# Mutating a minibinder against glutaredoxin-2

The target is mitochondrial glutaredoxin-2.

Target sequence: MGSQESLKKARTLIESEISKNKVQVFSKTYCPYCKMAKDALKAAGIDYNVMELDNRSDGSAIQDVLKEMTGARSVPRVFINGKCIGGGSETKALQVQGKLVQMVNAS

Starting binder sequence: SSYFMKVFRKLYYLLFEKNEKEIKKVFEEFRKEKGLSKEEAIDLFYKKFKDENEDAAELFMKVIKQ

Backbone model:
Amino acid sequence: MGSQESLKKARTLIESEISKNKVQVFSKTYCPYCKMAKDALKAAGIDYNVMELDNRSDGSAIQDVLKEMTGARSVPRVFINGKCIGGGSETKALQVQGKLVQMVNAS
Amino acid sequence: SSYFMKVFRKLYYLLFEKNEKEIKKVFEEFRKEKGLSKEEAIDLFYKKFKDENEDAAELFMKVIKQ
């Protein structure tokens, strides 16, 4: 069945992205919370990689796996050093607290 | 689909801003334009919000149900 194969492919893709990118954002182009997360990262001077799920045929499968991995399928899903820090509100709160740079550098 | 997505994006932004009066106005304009019952229009947006953001879906329901 394509459903199980689609989820396996999505998990491999997610694991690859969060492994090779210090900061990885799973996003949708029209999402205001995604914009808030991106703006918070920019304000902290942090480079990030973004995957826009609304531009992908496998976007829903990726969200299903993100739910399995993190407890939430909602975007944004933000990873720093392979660890989910949450969504837009969580990313903004960390930016306001001045904690994002130290999380990126904590390797 | 294009019209639906334009209205959905507008509602999503209004939820983010917590502009409850404008959410109701935009929702009713869409519902009337599409010839949908309130329940049909709610179901359409709730399913889309739930796919995007479960908290937004619940907030949408709270606002629309008044």

Every structure and outcome here comes from computational prediction, not from a laboratory measurement.

1. Mutating the binder from K to R at position 48 leaves its ranking about the same. K48, in helix 3, sits near the target's K28, another positive residue. Arginine adds a hydrogen bond to target Y30 but keeps that pairing of like charges, while binder M5 loses its contact with Y30. The starting design remains the incumbent, the best so far.

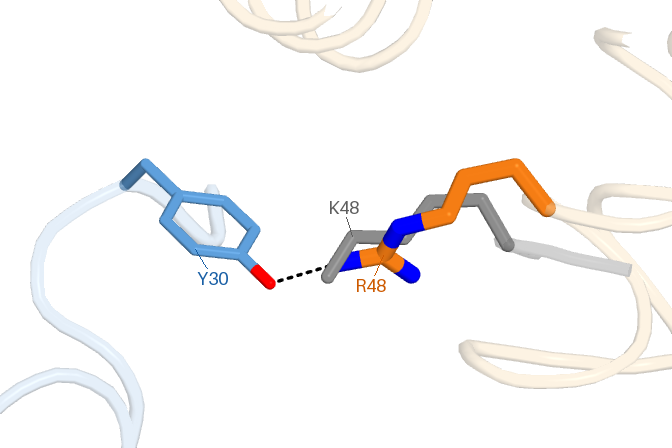
K to R at position 48 beside target Y30, with the old side chain in gray, the new one in orange and the target in blue. Here and below, any dashes link polar atoms that lie close in one sampled model; only those that persist from model to model count as bonds in the text.

2. Combining Y to E at position 12 with K to W at position 48 gives a much poorer predicted binder. In the incumbent, Y12 reaches from helix 1 to lie against target Y30, C31, P32 and Y33. The variant cannot be placed reliably on the target. A charge on this largely nonpolar patch is a plausible cause, though the bulky tryptophan may contribute.

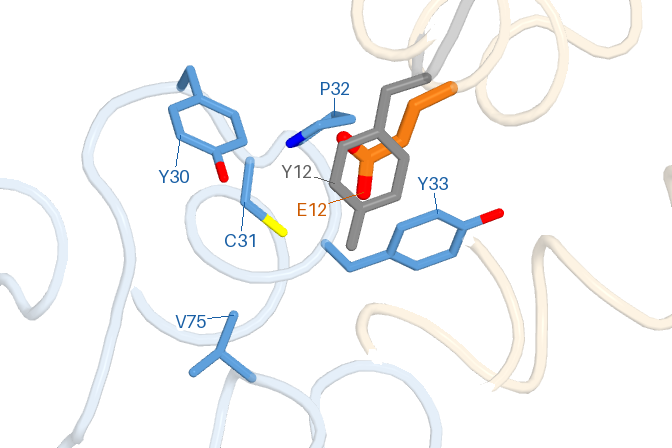
Y to E at position 12, with target Y30, C31, P32, Y33 and V75.

3. With Y to M at position 12 and E to Y at position 52, the design ranks worse. The incumbent's E52, in helix 3, forms a salt bridge with target K28 and a hydrogen bond to target Y30. The pair removes both that acid and the ring at position 12. Either loss could matter, and the new binding arrangement is too uncertain to interpret.

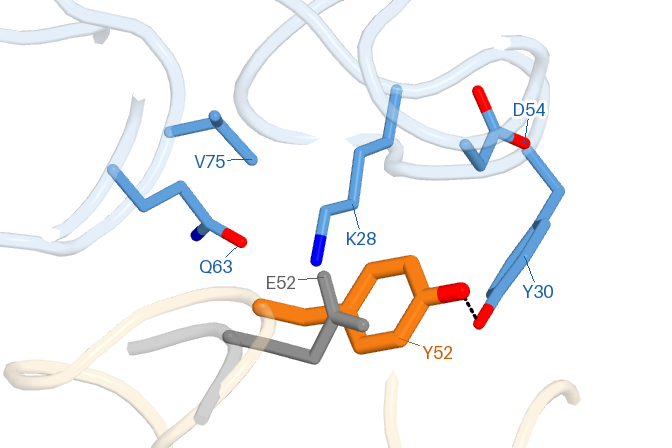
E to Y at position 52, with target K28, Y30, D54, Q63 and V75.

4. Changing K to R at position 50 makes little difference to predicted affinity. Although this binder position is also in helix 3, neither side chain touches the target consistently, and the charge is preserved. The incumbent keeps its lysine.

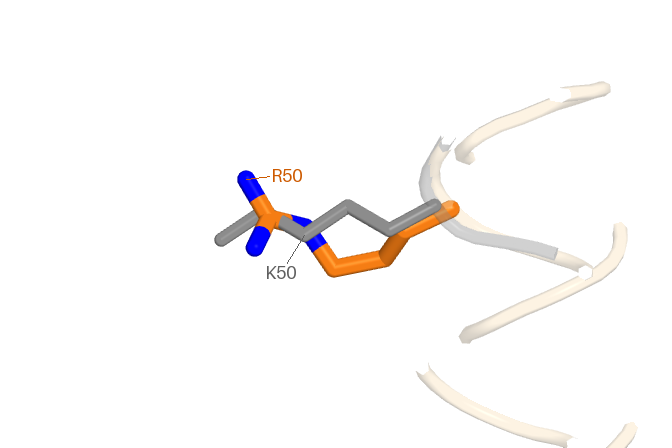
K to R at position 50, with no target residue near enough to draw.

5. The single mutation Y to R at position 12 is computed to be strongly unfavorable. Tyrosine covers the target's stretch from Y30 to Y33, whereas the arginine design has no dependable placement. With nothing else changed, this suggests that a flexible, charged side chain is a poor substitute for a ring on this surface.

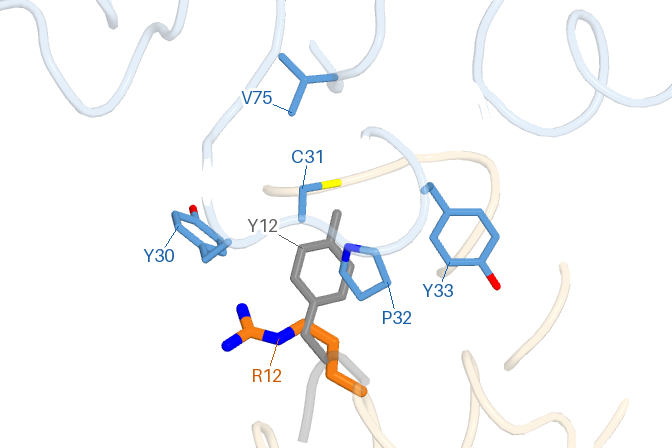
Y to R at position 12, with target Y30, C31, P32, Y33 and V75.

6. With F to M at position 16, predicted affinity decreases. The binder's F16 extends the helix 1 contact surface across target P32, Y33 and M36. Methionine is also hydrophobic, so the flat, rigid shape of the ring may be what counts, although the variant's own contacts cannot be assigned with confidence.

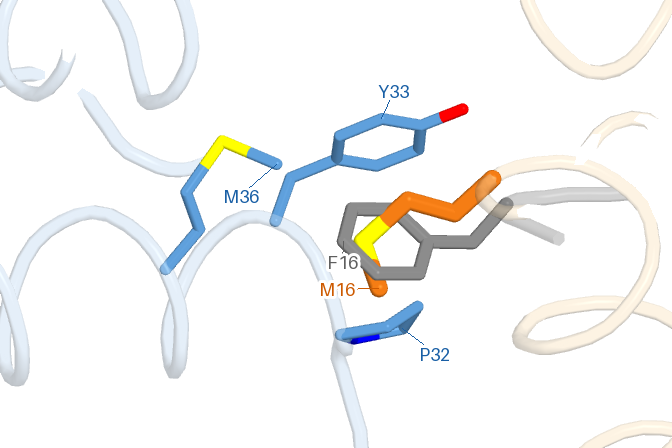
F to M at position 16, with target P32, Y33 and M36.

7. Pairing R to K at position 9 with N to D at position 19 gives a better predicted binder. In helix 1, lysine rests against target Y30 just as arginine does. Binder position 19 lies in a loop and makes no lasting target contact as either residue. The contacts do not explain the gain, and neither mutation can take sole credit. Both are carried forward.

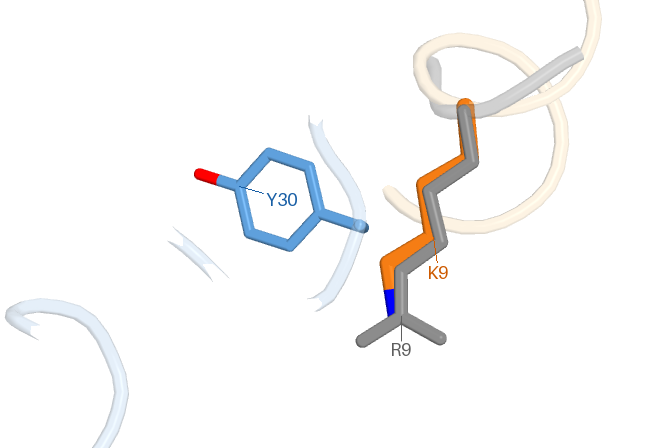
R to K at position 9, beside target Y30.

8. The design with F to Y at position 8 and E to W at position 52 ranks far worse. In the incumbent, F8 in helix 1 touches target Y30, while E52 engages target K28 and Y30 and shares a backbone hydrogen bond with target V75. No trustworthy complex emerges for the variant. Tryptophan may crowd the site, but the added hydroxyl at position 8 could also be costly.

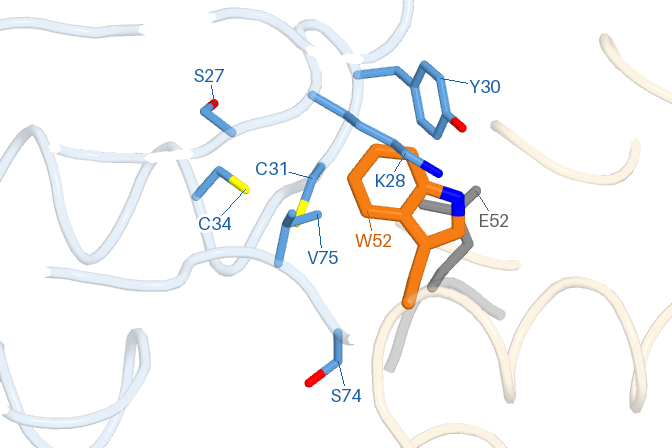
E to W at position 52, overlaid on the earlier design's pose, with target S27, K28, Y30, C31, C34, S74 and V75.

9. On changing E to D at position 52, predicted affinity increases sharply. Aspartate is one carbon shorter, yet keeps the salt bridge to target K28 and the hydrogen bonds to target Y30 and V75. New hydrogen bonds appear nearby: binder K48 to target Y30, binder N53 to the backbone of target V75, and a backbone bond between binder E54 and target S74. The shorter side chain may let this whole segment settle more snugly. This design becomes the incumbent.

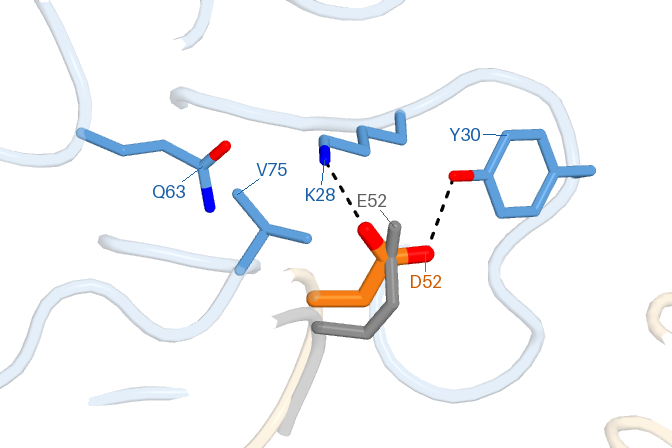
E to D at position 52, with target K28, Y30, Q63 and V75.

10. Together, D to H at position 51 and D to Q at position 52 are computed to be highly unfavorable. The binder's D51, in helix 3, forms salt bridges with target K28 and R73, plus backbone hydrogen bonds with target Q63 and R73. Replacing it along with D52 removes the negative charge facing those basic residues, and the variant's position on the target is uncertain. Lost charge pairing is a reasonable explanation, but the two effects cannot be separated.

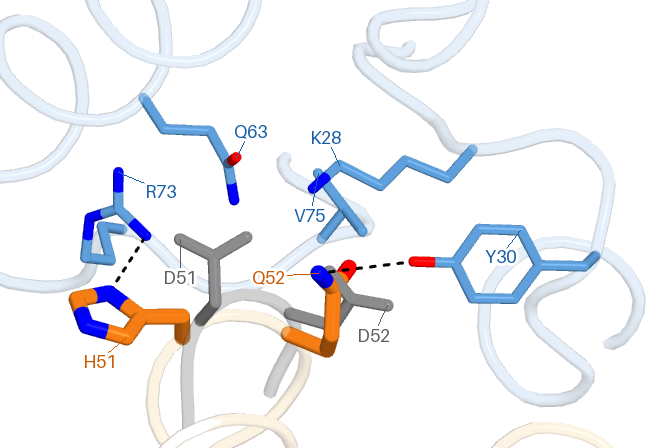
D to H at position 51 and D to Q at position 52, with target K28, Y30, Q63, R73 and V75.

11. Mutating Y to N at position 12 makes a much poorer predicted binder. Where tyrosine spans target Y30 through Y33, the small, polar asparagine only grazes Y30 and P32. The hydrogen bonds gained by binder K48, N53 and E54 also disappear, suggesting that the ring helps seat the rest of the interface.

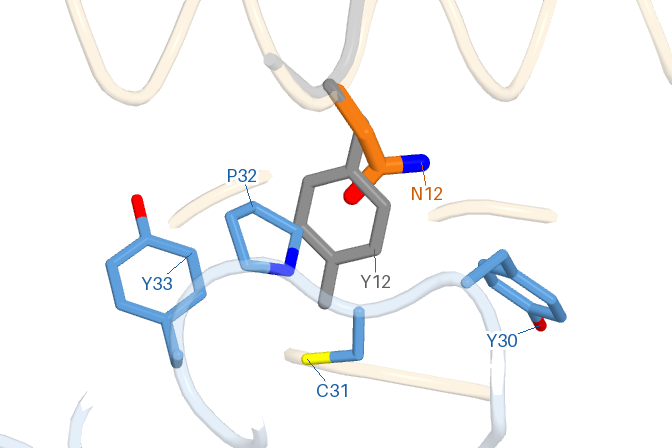
Y to N at position 12, with target Y30, C31, P32 and Y33.

12. With F to L at position 8, the design ranks far worse. Leucine does not maintain phenylalanine's contact with target Y30. Elsewhere, binder N53 stops resting against target S74, and both it and binder A56 meet target Y33. The binder appears to shift without this ring, so hydrophobic character alone seems insufficient.

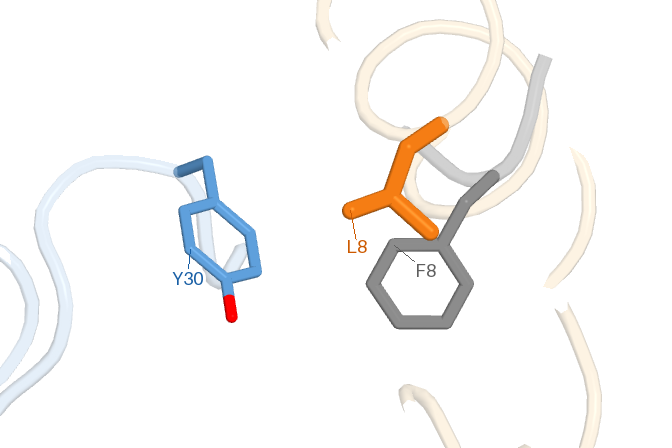
F to L at position 8, beside target Y30.

13. Changing N to S at position 53 decreases predicted affinity. From the loop after helix 3, the binder's N53 lies against target S74 and hydrogen bonds to the backbone of target V75. Serine, probably too short to do the same, merely brushes S74. The hydrogen bonds from binder K48 and E54 are lost too.

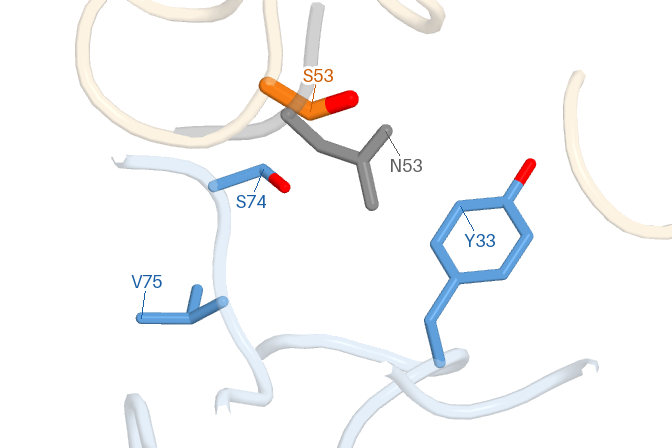
N to S at position 53, with target Y33, S74 and V75.

14. The mutation Y to F at position 12 is computed to be favorable. Phenylalanine contacts the same target residues, Y30, C31, P32 and Y33, and lacks only the hydroxyl. The contacts offer no direct explanation, but a polar group may be a small burden on this largely nonpolar patch. F12 joins the incumbent.

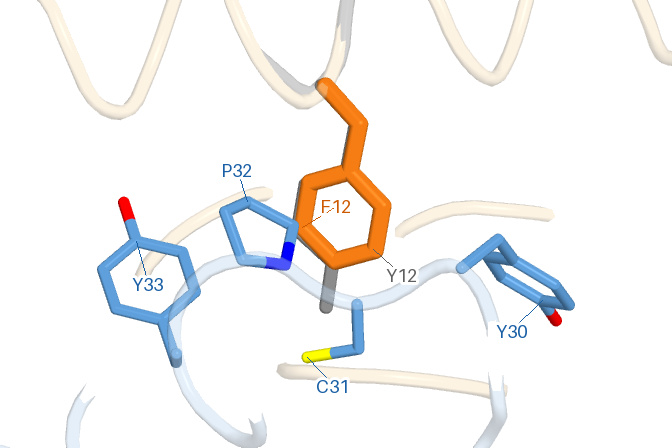
Y to F at position 12, with target Y30, C31, P32 and Y33.

15. With N to L at position 53, predicted affinity decreases steeply. Leucine is close to asparagine in size, but its side chain cannot form hydrogen bonds. It touches target Y33 instead of S74 and V75, and binder E54 loses its backbone bond with target S74. Alongside the serine result, this points to a need for both reach and polarity.

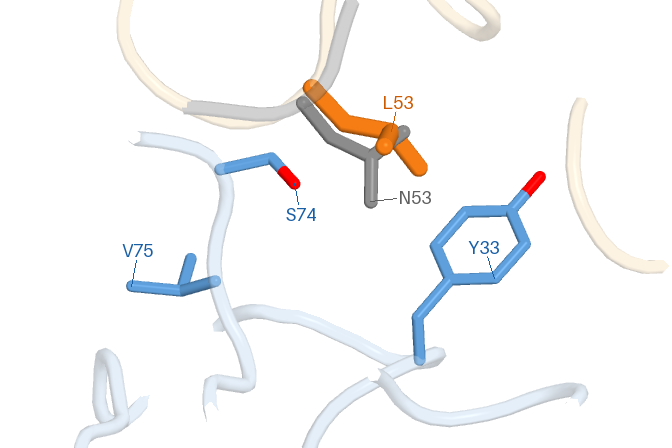
N to L at position 53, with target Y33, S74 and V75.

16. A design with D to T at position 52 ranks about level with the incumbent. Threonine gives up the salt bridge to target K28, keeps the hydrogen bonds with target Y30 and V75, and touches target C31. Binder D51 gains a backbone hydrogen bond with K28, while binder K48 loses both its bond to Y30 and its closeness to K28. These changes may offset each other, so a charge at position 52 appears dispensable. D52 stays.

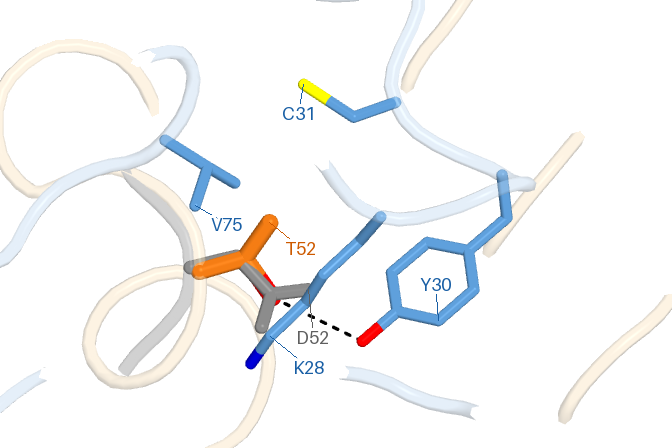
D to T at position 52, with target K28, Y30, C31 and V75.

17. Mutating E to N at position 54 leaves predicted affinity essentially unchanged. This binder residue in helix 4 has a backbone hydrogen bond with target S74 in both versions, which may be why the side chain matters little. The incumbent retains E54.

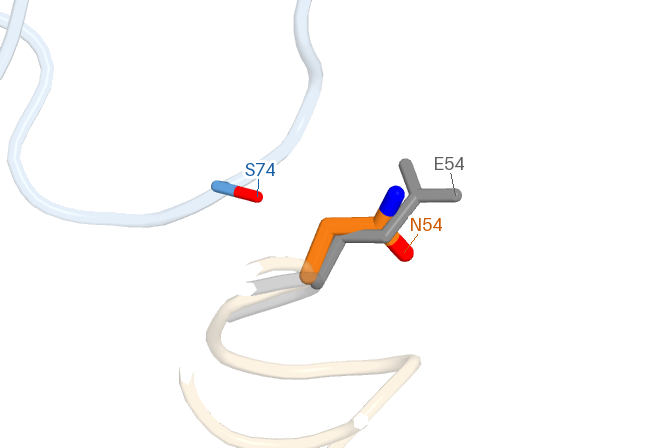
E to N at position 54, beside target S74.

18. Changing F to M at position 12 yields a poorer predicted binder. Methionine still reaches target Y30, C31 and P32 but misses Y33. A flexible chain seems to cover this patch less fully than a ring, and F12 is kept.

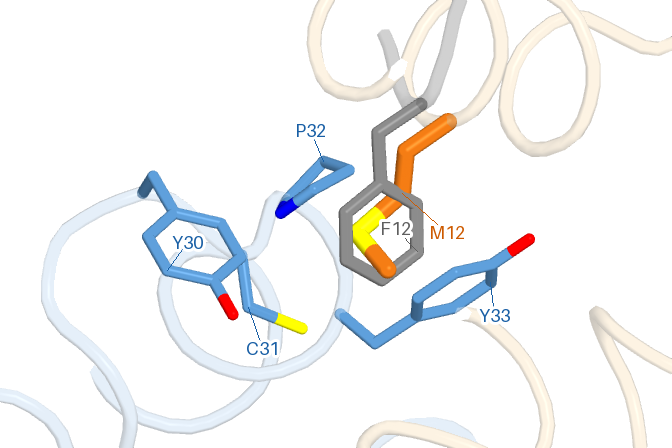
F to M at position 12, with target Y30, C31, P32 and Y33.

The best overall is design 14, which ranks far better than the start and has a confidently predicted interface. It carries R to K at position 9, Y to F at position 12, N to D at position 19 and E to D at position 52.

Final binder sequence: SSYFMKVFKKLFYLLFEKDEKEIKKVFEEFRKEKGLSKEEAIDLFYKKFKDDNEDAAELFMKVIKQ

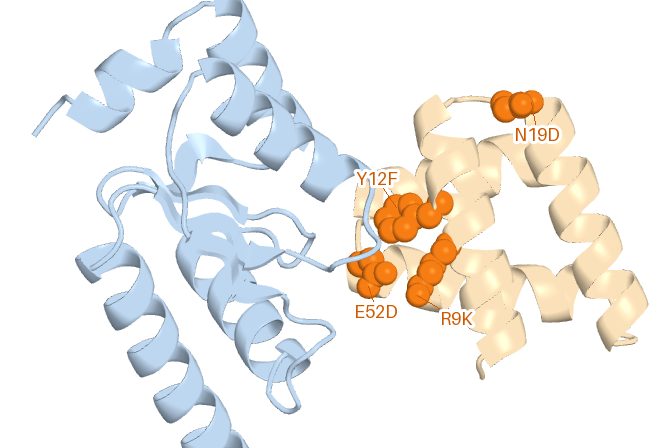
The final complex, with the target in pale blue, the binder in pale orange and the side chains that differ from the start as orange spheres.

Against this target, the predictions favor an aromatic face on binder helix 1: F8 against target Y30, F12 across target Y30 to Y33, and F16 against target P32, Y33 and M36. Phenylalanine does best among the residues tried at position 12, where arginine and asparagine are especially costly. Even hydrophobic replacements rank worse at these three positions when they lack a ring.

They also favor a compact polar segment around the end of binder helix 3. D51 pairs with target K28 and R73, though it is never mutated alone. Position 52 does best with a short hydrogen-bonding side chain, aspartate or threonine. The longer glutamate ranks far below aspartate, and designs with glutamine, tyrosine or tryptophan there all lose ground, each alongside a second mutation. Position 53 favors asparagine, which reaches the backbone of target V75, so serine and leucine are best avoided. The single substitutions tried at binder positions 48, 50 and 54 make little predicted difference.